Nanobody substitutions against a cyanobacterial dUTPase

The surface this nanobody covers is made of short strands, their adjoining loops and a helical stretch, with nonpolar side chains lying among charged ones. It belongs to deoxyuridine 5'-triphosphate nucleotidohydrolase (dUTPase) from Picosynechococcus sp.

Target sequence: MHLRLLKLHPNAIIPKYQHEGDSGVDLHAIEPVAIAPHKTALIKTGLAAEIPIGTELQIRPRSGLALKQSVTVLNSPGTIDANYRGEIGVILINHSDTVFEVKAGMRIAQMVMVPVMHLDITVVDKVSDTSRGTGGFGSTGT

Starting nanobody: QVQLQESGGGLVQPGGSLRLSCAASGFTFSDYAMGWVRQAPGEGREWVSAITYTGSNTYYADSVKGRFTIARDNVKNTLYLLMDSLKSDDTAVYYCARIRYDDDDDEANKVYWGQGTQVTVSS

Structure prediction before any mutation:
Amino acid sequence: MHLRLLKLHPNAIIPKYQHEGDSGVDLHAIEPVAIAPHKTALIKTGLAAEIPIGTELQIRPRSGLALKQSVTVLNSPGTIDANYRGEIGVILINHSDTVFEVKAGMRIAQMVMVPVMHLDITVVDKVSDTSRGTGGFGSTGT
Amino acid sequence: QVQLQESGGGLVQPGGSLRLSCAASGFTFSDYAMGWVRQAPGEGREWVSAITYTGSNTYYADSVKGRFTIARDNVKNTLYLLMDSLKSDDTAVYYCARIRYDDDDDEANKVYWGQGTQVTVSS
């Protein structure tokens, strides 16, 4: 799968995998932002993407930010459609009682490419029976 | 040792102005975001304003927006809060705060506070 990137700003950082076997690449902030307690901010990456039809990009939180700072991606997973050509932005929310600073160049999220199935939608009067039936909400052994 | 020393508080009438200062030492001031936090009697702490390490981005609480101005001087290692059009609701102890996140330095990630300076707005 090819990810084609456009740098919208000369200081934009090209994503790379940090470790062997990582599911995603890191996204970096282009500029400093102070995020107030319990507030959101849009963090610019300075990147635009072109991806194959039948795929999407998902913006996911970094576990370290979530655990240590109570900072996550509000709309996780942030969805970037294959036809989107705008700047990739990360919507962070600060759930802590302390201001959180995003520094320029800071790793603020991770990004993965996933396949997307095209739906052919049909409305029906009923659905077929299965061994699970309607038992998805804690029903077992019945 | 991280040291934050606030000054410039006092008694002022409604509509008046004050300028708070915070002298910083014991760390590289220009590497850290800074902020002002206030605490009124019997209340929790409220983040009033914050400024990024370069000064390029600022935050103001809605209660002070348009009346307060945060500034920093990275040469003098000093943080400022200019408070205009003061109201009785602004009465509090005001603390200077140091903020940073670093993936690899849990000590730098601690929020450090000054001793505070009292601001009293009364007729």

All structures and binding changes come from a model that predicts each variant's complex and rates its interface, not from measurement. Residues are numbered sequentially along each chain, without an antibody numbering scheme.

At the start, the binder's A33 in CDR1 and Y53 in CDR2 make backbone hydrogen bonds to target E101, while framework W47 rests on target P37, T98 and V99. CDR3 forms salt bridges with target R62, K68 and R107. Each design is built on, and compared with, the parent sequence, meaning the best so far. All substitutions are in the binder.

Q: What do T52L and T54Y do in CDR2?

A: Predicted affinity is far lower. Binder T52 sits against target P32, V33, A34 and E101, while T54 only grazes P32. With both enlarged, the nanobody has no reliable placement. Crowding is plausible, but neither substitution can be blamed alone.

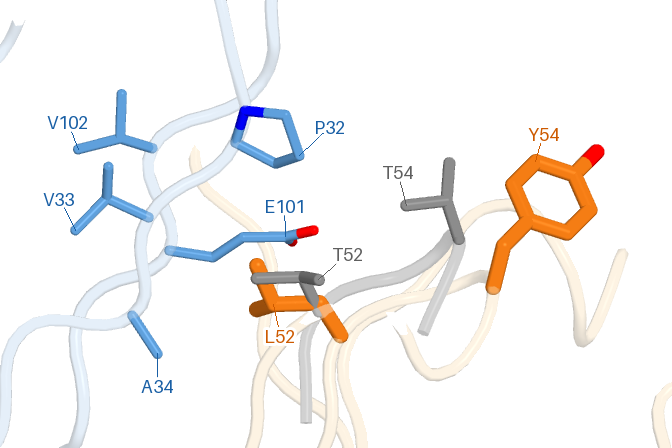
T52L and T54Y beside target P32, V33, A34 and E101, with old side chains gray, new ones orange and target residues blue. Dashes in these pictures mark polar contacts in a single prediction; the text follows the consensus of the predictions, so the two can differ.

Q: How does S56T in CDR2 fare with K110Y in CDR3?

A: The pair is predicted to weaken binding sharply. Binder S56 merely brushes target P32, and K110 has no lasting contact, yet the new complex cannot be modelled with confidence. The contacts do not explain this loss.

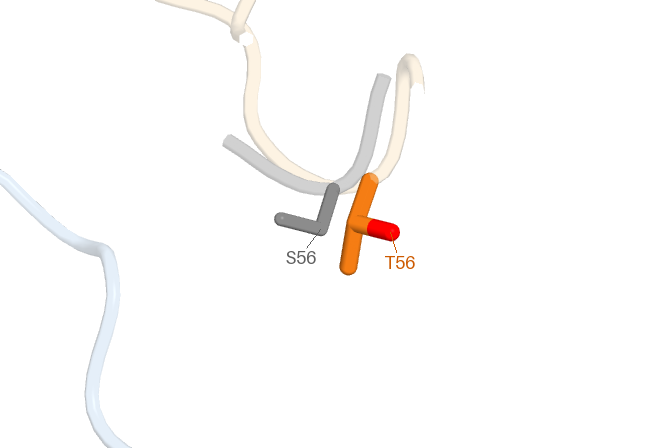
S56T, with the old binder overlaid on the new pose and no target residue drawn.

Q: What if CDR2 takes T52H and Y59L?

A: This design is predicted to destabilize the complex severely, and its pose is uncertain. Histidine may be too bulky for threonine's place beside target P32 and A34, and leucine may not reproduce the packing of binder Y59 on target A36.

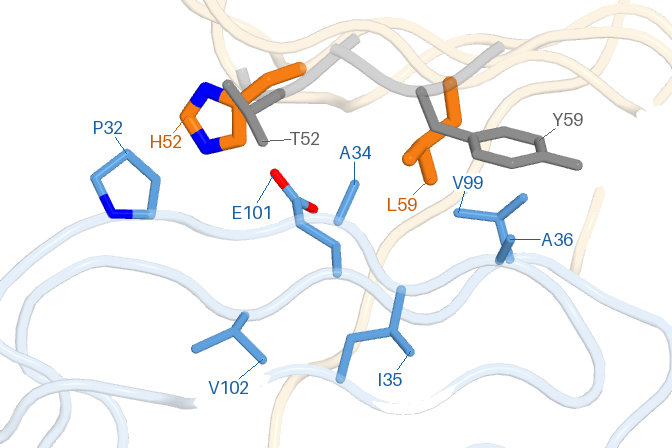
T52H and Y59L near target P32, A34, A36, V99 and E101.

Q: What follows from Y101N and N109R in CDR3?

A: Predicted affinity is higher, and this design becomes the parent sequence. Binder Y101 lies against target L65, Q69, F100 and M106; the smaller asparagine instead hydrogen-bonds to target E101 and touches K103. Binder N109 hardly reaches target Q69, whereas arginine packs along K68 and Q69, despite sharing the lysine's positive charge.

Nearby, binder R100 gains hydrogen bonds to target Q69 and escapes the like charge of target K103. Binder I99 gains contact with target F100, although D103 loses its salt bridge to target R107. The benefit may therefore come from a resettling of the whole loop.

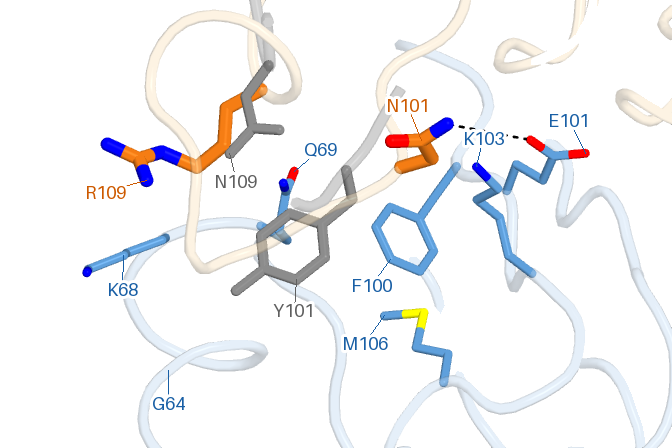
Y101N and N109R among target K68, Q69, F100, E101, K103 and M106.

Q: How do T52N and Y53K affect this parent sequence?

A: They are predicted to impair binding greatly. Binder T52 covers target P32, V33 and A34, and the Y53 ring lies against target P32, E101 and K103. The variant has no dependable pose. Asparagine may suit the nonpolar patch poorly, and lysine gives up the ring while possibly repelling K103.

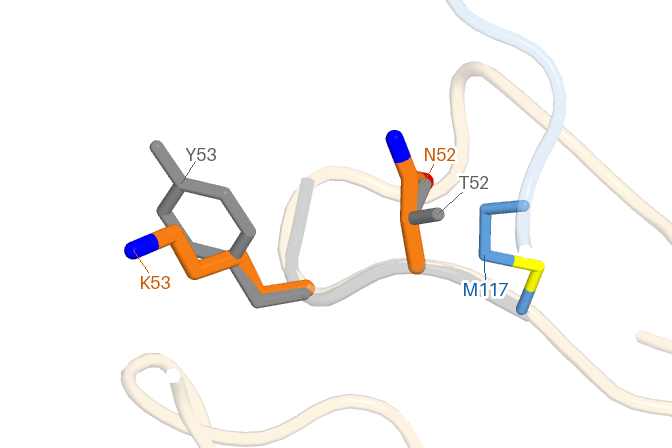
T52N and Y53K with target M117, the old binder overlaid on the new pose.

Q: What about Y53H together with D103Y?

A: Predicted affinity is lower. Histidine keeps the contacts of binder Y53 and adds a hydrogen bond to target E101. Binder D103, however, has a salt bridge to target R62 and contacts with G64 and L65, which tyrosine trades for a hydrogen bond to target K103. That trade may be the cost, even though binder D102 takes over the bridge. Binder R100 also loses its backbone pairing with target E101.

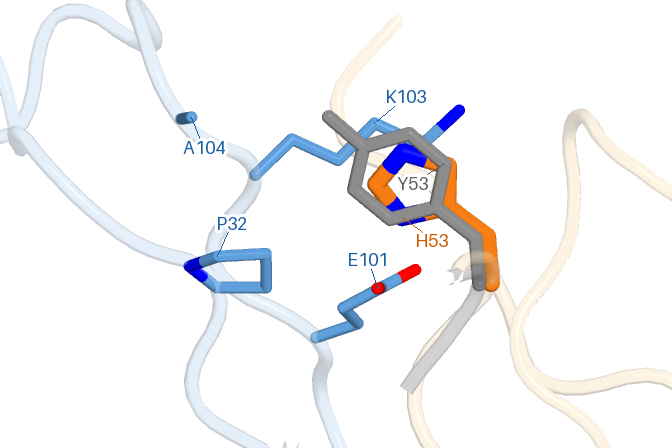
Y53H beside target P32, E101, K103 and A104.

Q: What comes of Y32F in CDR1 and T54D in CDR2?

A: They are predicted to strengthen binding, and both enter the parent sequence. Before and after, binder position 32 only skims target E101, and position 54 skims target P32. One loses a hydroxyl and the other gains a charge, but no altered contact accounts for the gain.

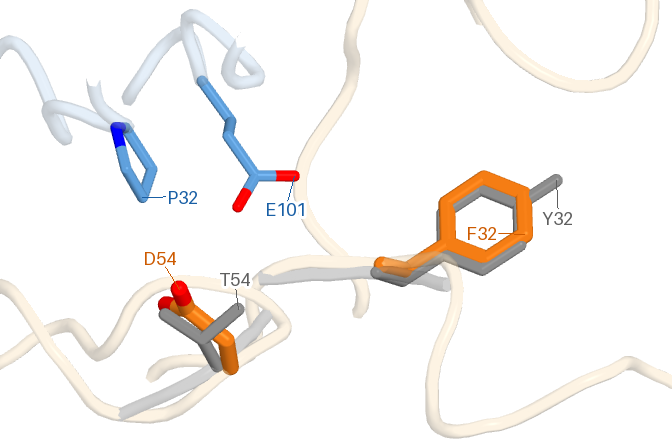
Y32F and T54D with target P32 and E101.

Q: Where do Y53W and R100M lead?

A: To far lower predicted affinity, with no trustworthy pose. In the parent sequence, binder R100 hydrogen-bonds to target Q69, N94, S96 and T98 and leans on F100. Methionine is also long but cannot donate those side-chain bonds. Tryptophan may separately overfill the tyrosine's place by target P32 and K103.

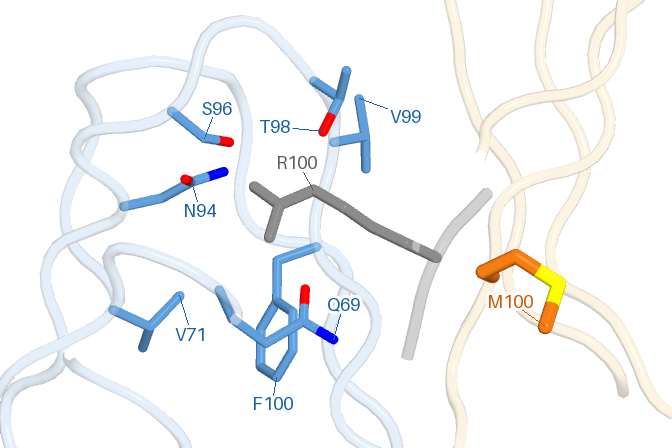
R100M among target Q69, N94, S96, T98 and F100.

Q: What happens when D54T and R109N restore two starting residues?

A: The design is predicted to weaken binding. Binder position 54 stays marginal to target P32, while the shorter N109 gives up most of arginine's packing on target K68 and Q69. That loss may matter here, although binder R100 and D103 pick up contacts with the same helical stretch.

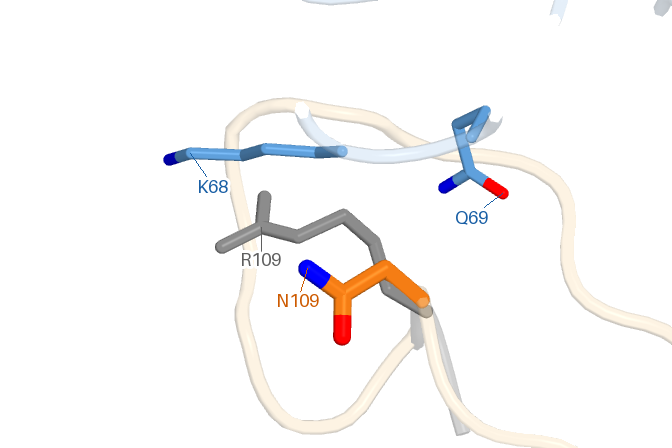
R109N beside target K68 and Q69.

Q: How does CDR2 respond to T52V and S56M?

A: Predicted affinity is about the same, so the parent sequence stays. Valine, branched like threonine and similar in size, keeps the packing on target P32, V33 and A34, while methionine finds no steady partner. Binder N57 shifts its hydrogen bond from the backbone of target A34 to that of P32, and N101 loses its bond to target E101.

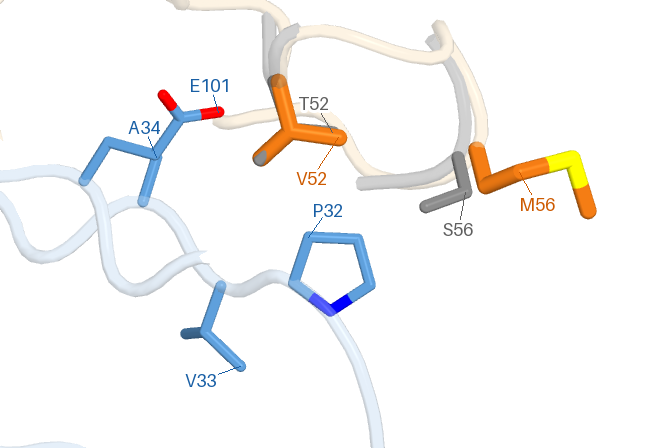
T52V and S56M near target P32, V33, A34 and E101.

Q: What is the effect of F32Y with N101G?

A: Together they are predicted to destabilize the complex. Either ring at binder position 32 scarcely meets target E101. Glycine removes the asparagine side chain that packs against and hydrogen-bonds to E101, offering instead a backbone bond to target Q69. Binder D104 also loses its salt bridge to target R107, perhaps because the loop becomes looser.

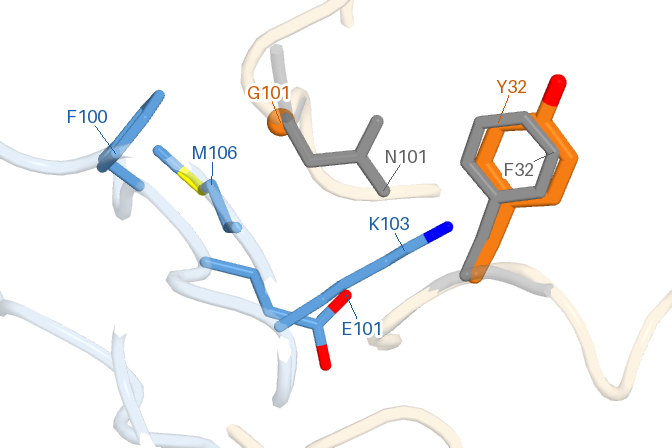
N101G and F32Y with target F100, E101, K103 and M106.

Q: And if the substitutions are D54V and R100Y?

A: Predicted affinity is much lower. Valine, like aspartate, hardly touches target P32. Tyrosine makes no steady contact, so arginine's hydrogen bonds to target Q69, N94, S96 and T98 vanish, along with its packing on F100. Losing this network is the likeliest cause, since a rigid ring with one hydroxyl is a poor stand-in for a guanidinium group.

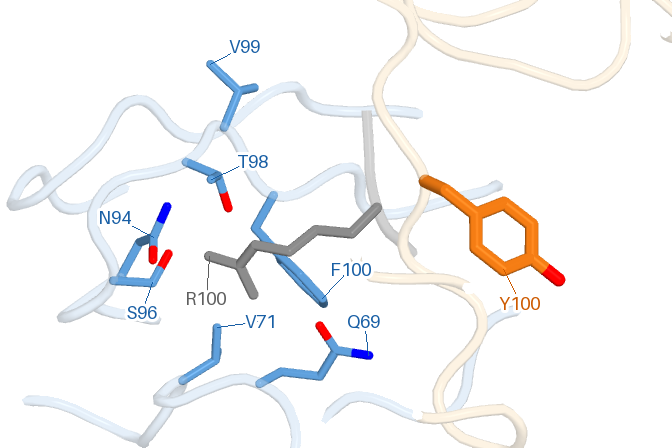
R100Y among target Q69, N94, S96, T98 and F100.

Q: How does A33K in CDR1 combine with R100Y?

A: The combination is predicted to impair binding severely, and the new contacts are uncertain. Besides removing the arginine, it puts a long lysine where binder A33 fits closely against target E101. Opposite charges can attract, but there may be too little room here.

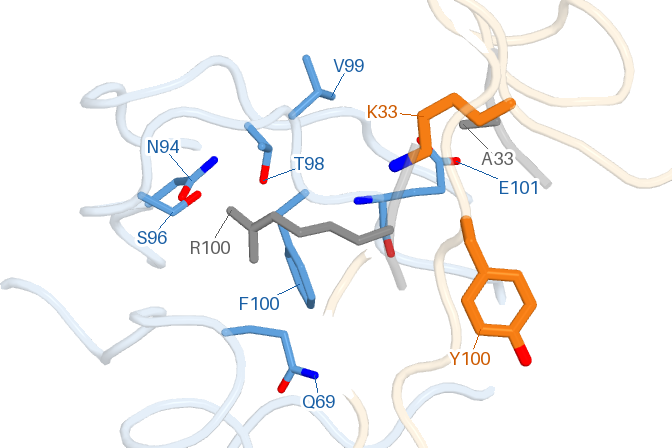
R100Y and A33K with target Q69, N94, T98, F100 and E101.

Q: What do the neighboring substitutions R100G and N101L bring?

A: They are predicted to weaken binding greatly, and no convincing pose emerges. Glycine has no side chain to reach target Q69, N94 or T98, and leucine puts a nonpolar group where asparagine meets the charged target E101. CDR3 probably loses its polar anchoring.

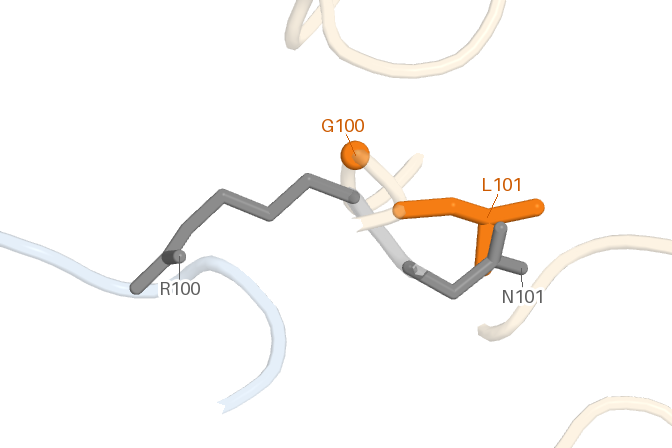
R100G and N101L, with the old binder overlaid on the new pose and no target residue drawn.

Q: What about D54T paired with I99V in CDR3?

A: Predicted affinity is essentially unchanged, and neither is kept. Valine preserves isoleucine's packing on target V99 and F100 and also touches E101, while binder position 54 stays at the fringe. A slightly smaller branched side chain seems adequate at binder position 99.

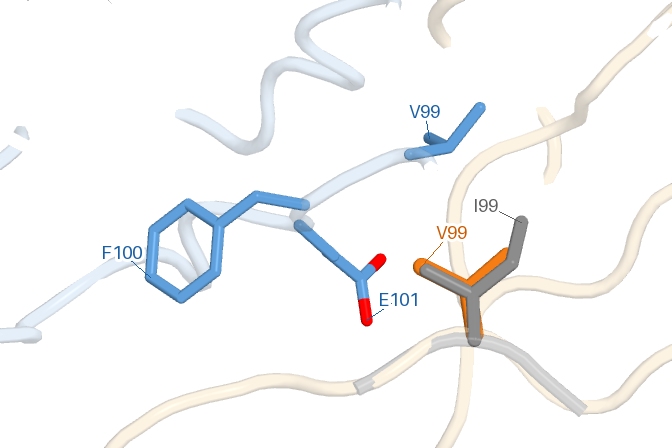
I99V against target V99, F100 and E101.

Q: What results when Y53W is joined by D104Q in CDR3?

A: Predicted affinity is far lower, and the model cannot settle on a placement. Glutamine lacks the charge behind the salt bridge from binder D104 to target R107, and tryptophan may be too broad to lie against target P32, E101 and K103. Y53W fares as badly alongside R100M, which casts suspicion on it without isolating its effect.

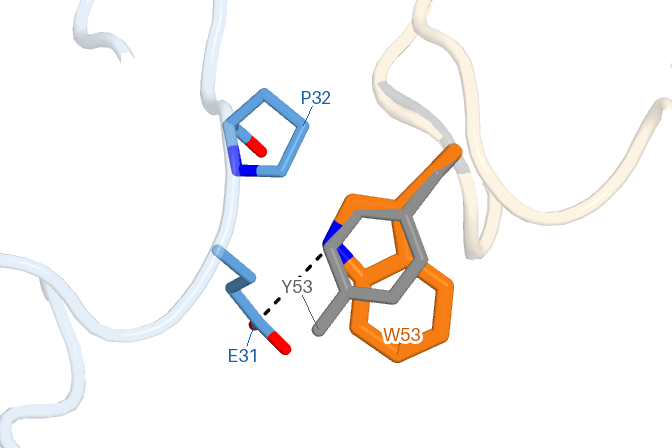
Y53W near target E31 and P32, with the old binder overlaid on the new pose.

Q: How do F32Y and R109N fare together?

A: They leave predicted binding about level, and the parent sequence stands. Binder position 32 remains peripheral. N109 again loses most of the packing on target K68 and Q69, while binder R100 and D103 gain contacts there. Since predicted affinity is lower when R109N accompanies D54T but not here, arginine's value appears to depend on context.

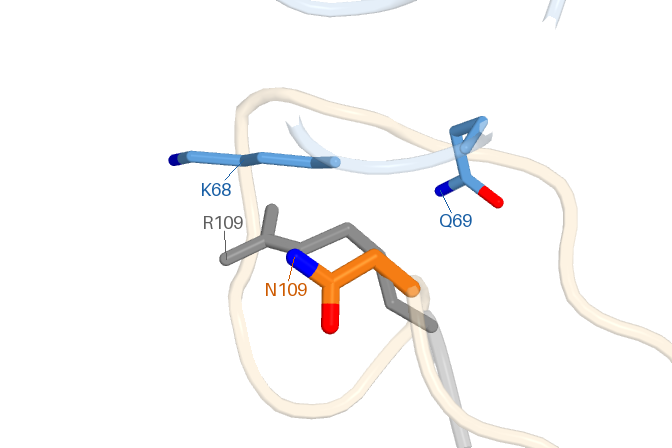
R109N next to target K68 and Q69.

Q: What does T52V do in combination with D54T?

A: The pair is predicted to improve binding, and this design becomes the parent sequence. Binder V52 keeps the packing on target P32, V33 and A34 and also reaches E101, while T54 stays at the edge. Binder R100 adds a hydrogen bond to the backbone of target V99, and N101 loses its bond to target E101, which thus seems dispensable. A methyl in place of threonine's hydroxyl may suit the mostly nonpolar patch under position 52. Still, each substitution also appears in a design with no predicted gain, so the credit belongs to the pair.

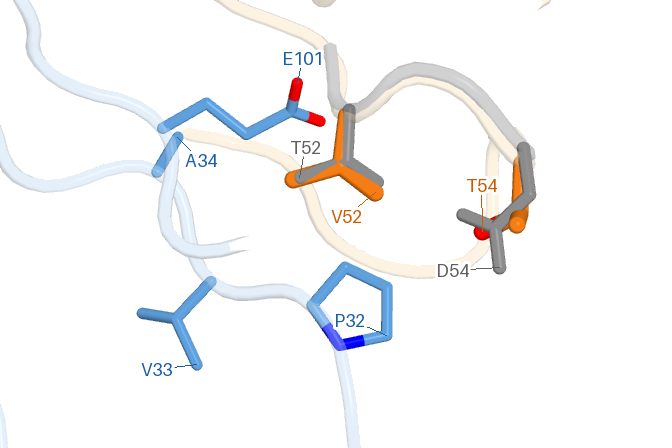
T52V and D54T beside target P32, V33, A34 and E101.

This last design is the best of the series, with a confidently modelled interface and far higher predicted affinity than the start. It carries Y32F, T52V, Y101N and N109R, with position 54 back at threonine.

Final nanobody: QVQLQESGGGLVQPGGSLRLSCAASGFTFSDFAMGWVRQAPGEGREWVSAIVYTGSNTYYADSVKGRFTIARDNVKNTLYLLMDSLKSDDTAVYYCARIRNDDDDDEARKVYWGQGTQVTVSS

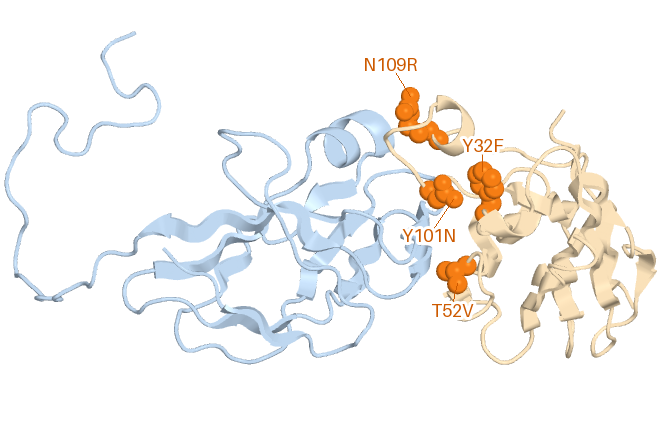
The whole final complex, with the target pale blue, the binder pale orange and the side chains that differ from the start as orange spheres.

Against this target, the predictions most consistently favor arginine at binder position 100, hydrogen-bonding to target Q69, N94 and T98 and resting on F100. Around it they favor a branched nonpolar residue at 99, asparagine at 101, and aspartates at 103 and 104 facing target R62 and R107. Arginine at 109 adds packing on target K68 and Q69, though its benefit is less certain.

Outside CDR3, they favor a compact branched residue at binder position 52 over target P32, V33 and A34, with tyrosine at 53 and alanine at 33 against target E101. Binder W47 and Y59 supply further aromatic packing. The changes they disfavor, always seen in pairs, are replacing binder R100, putting leucine, histidine or asparagine at 52, putting tryptophan or lysine at 53, and removing the negative charge at 103 or 104.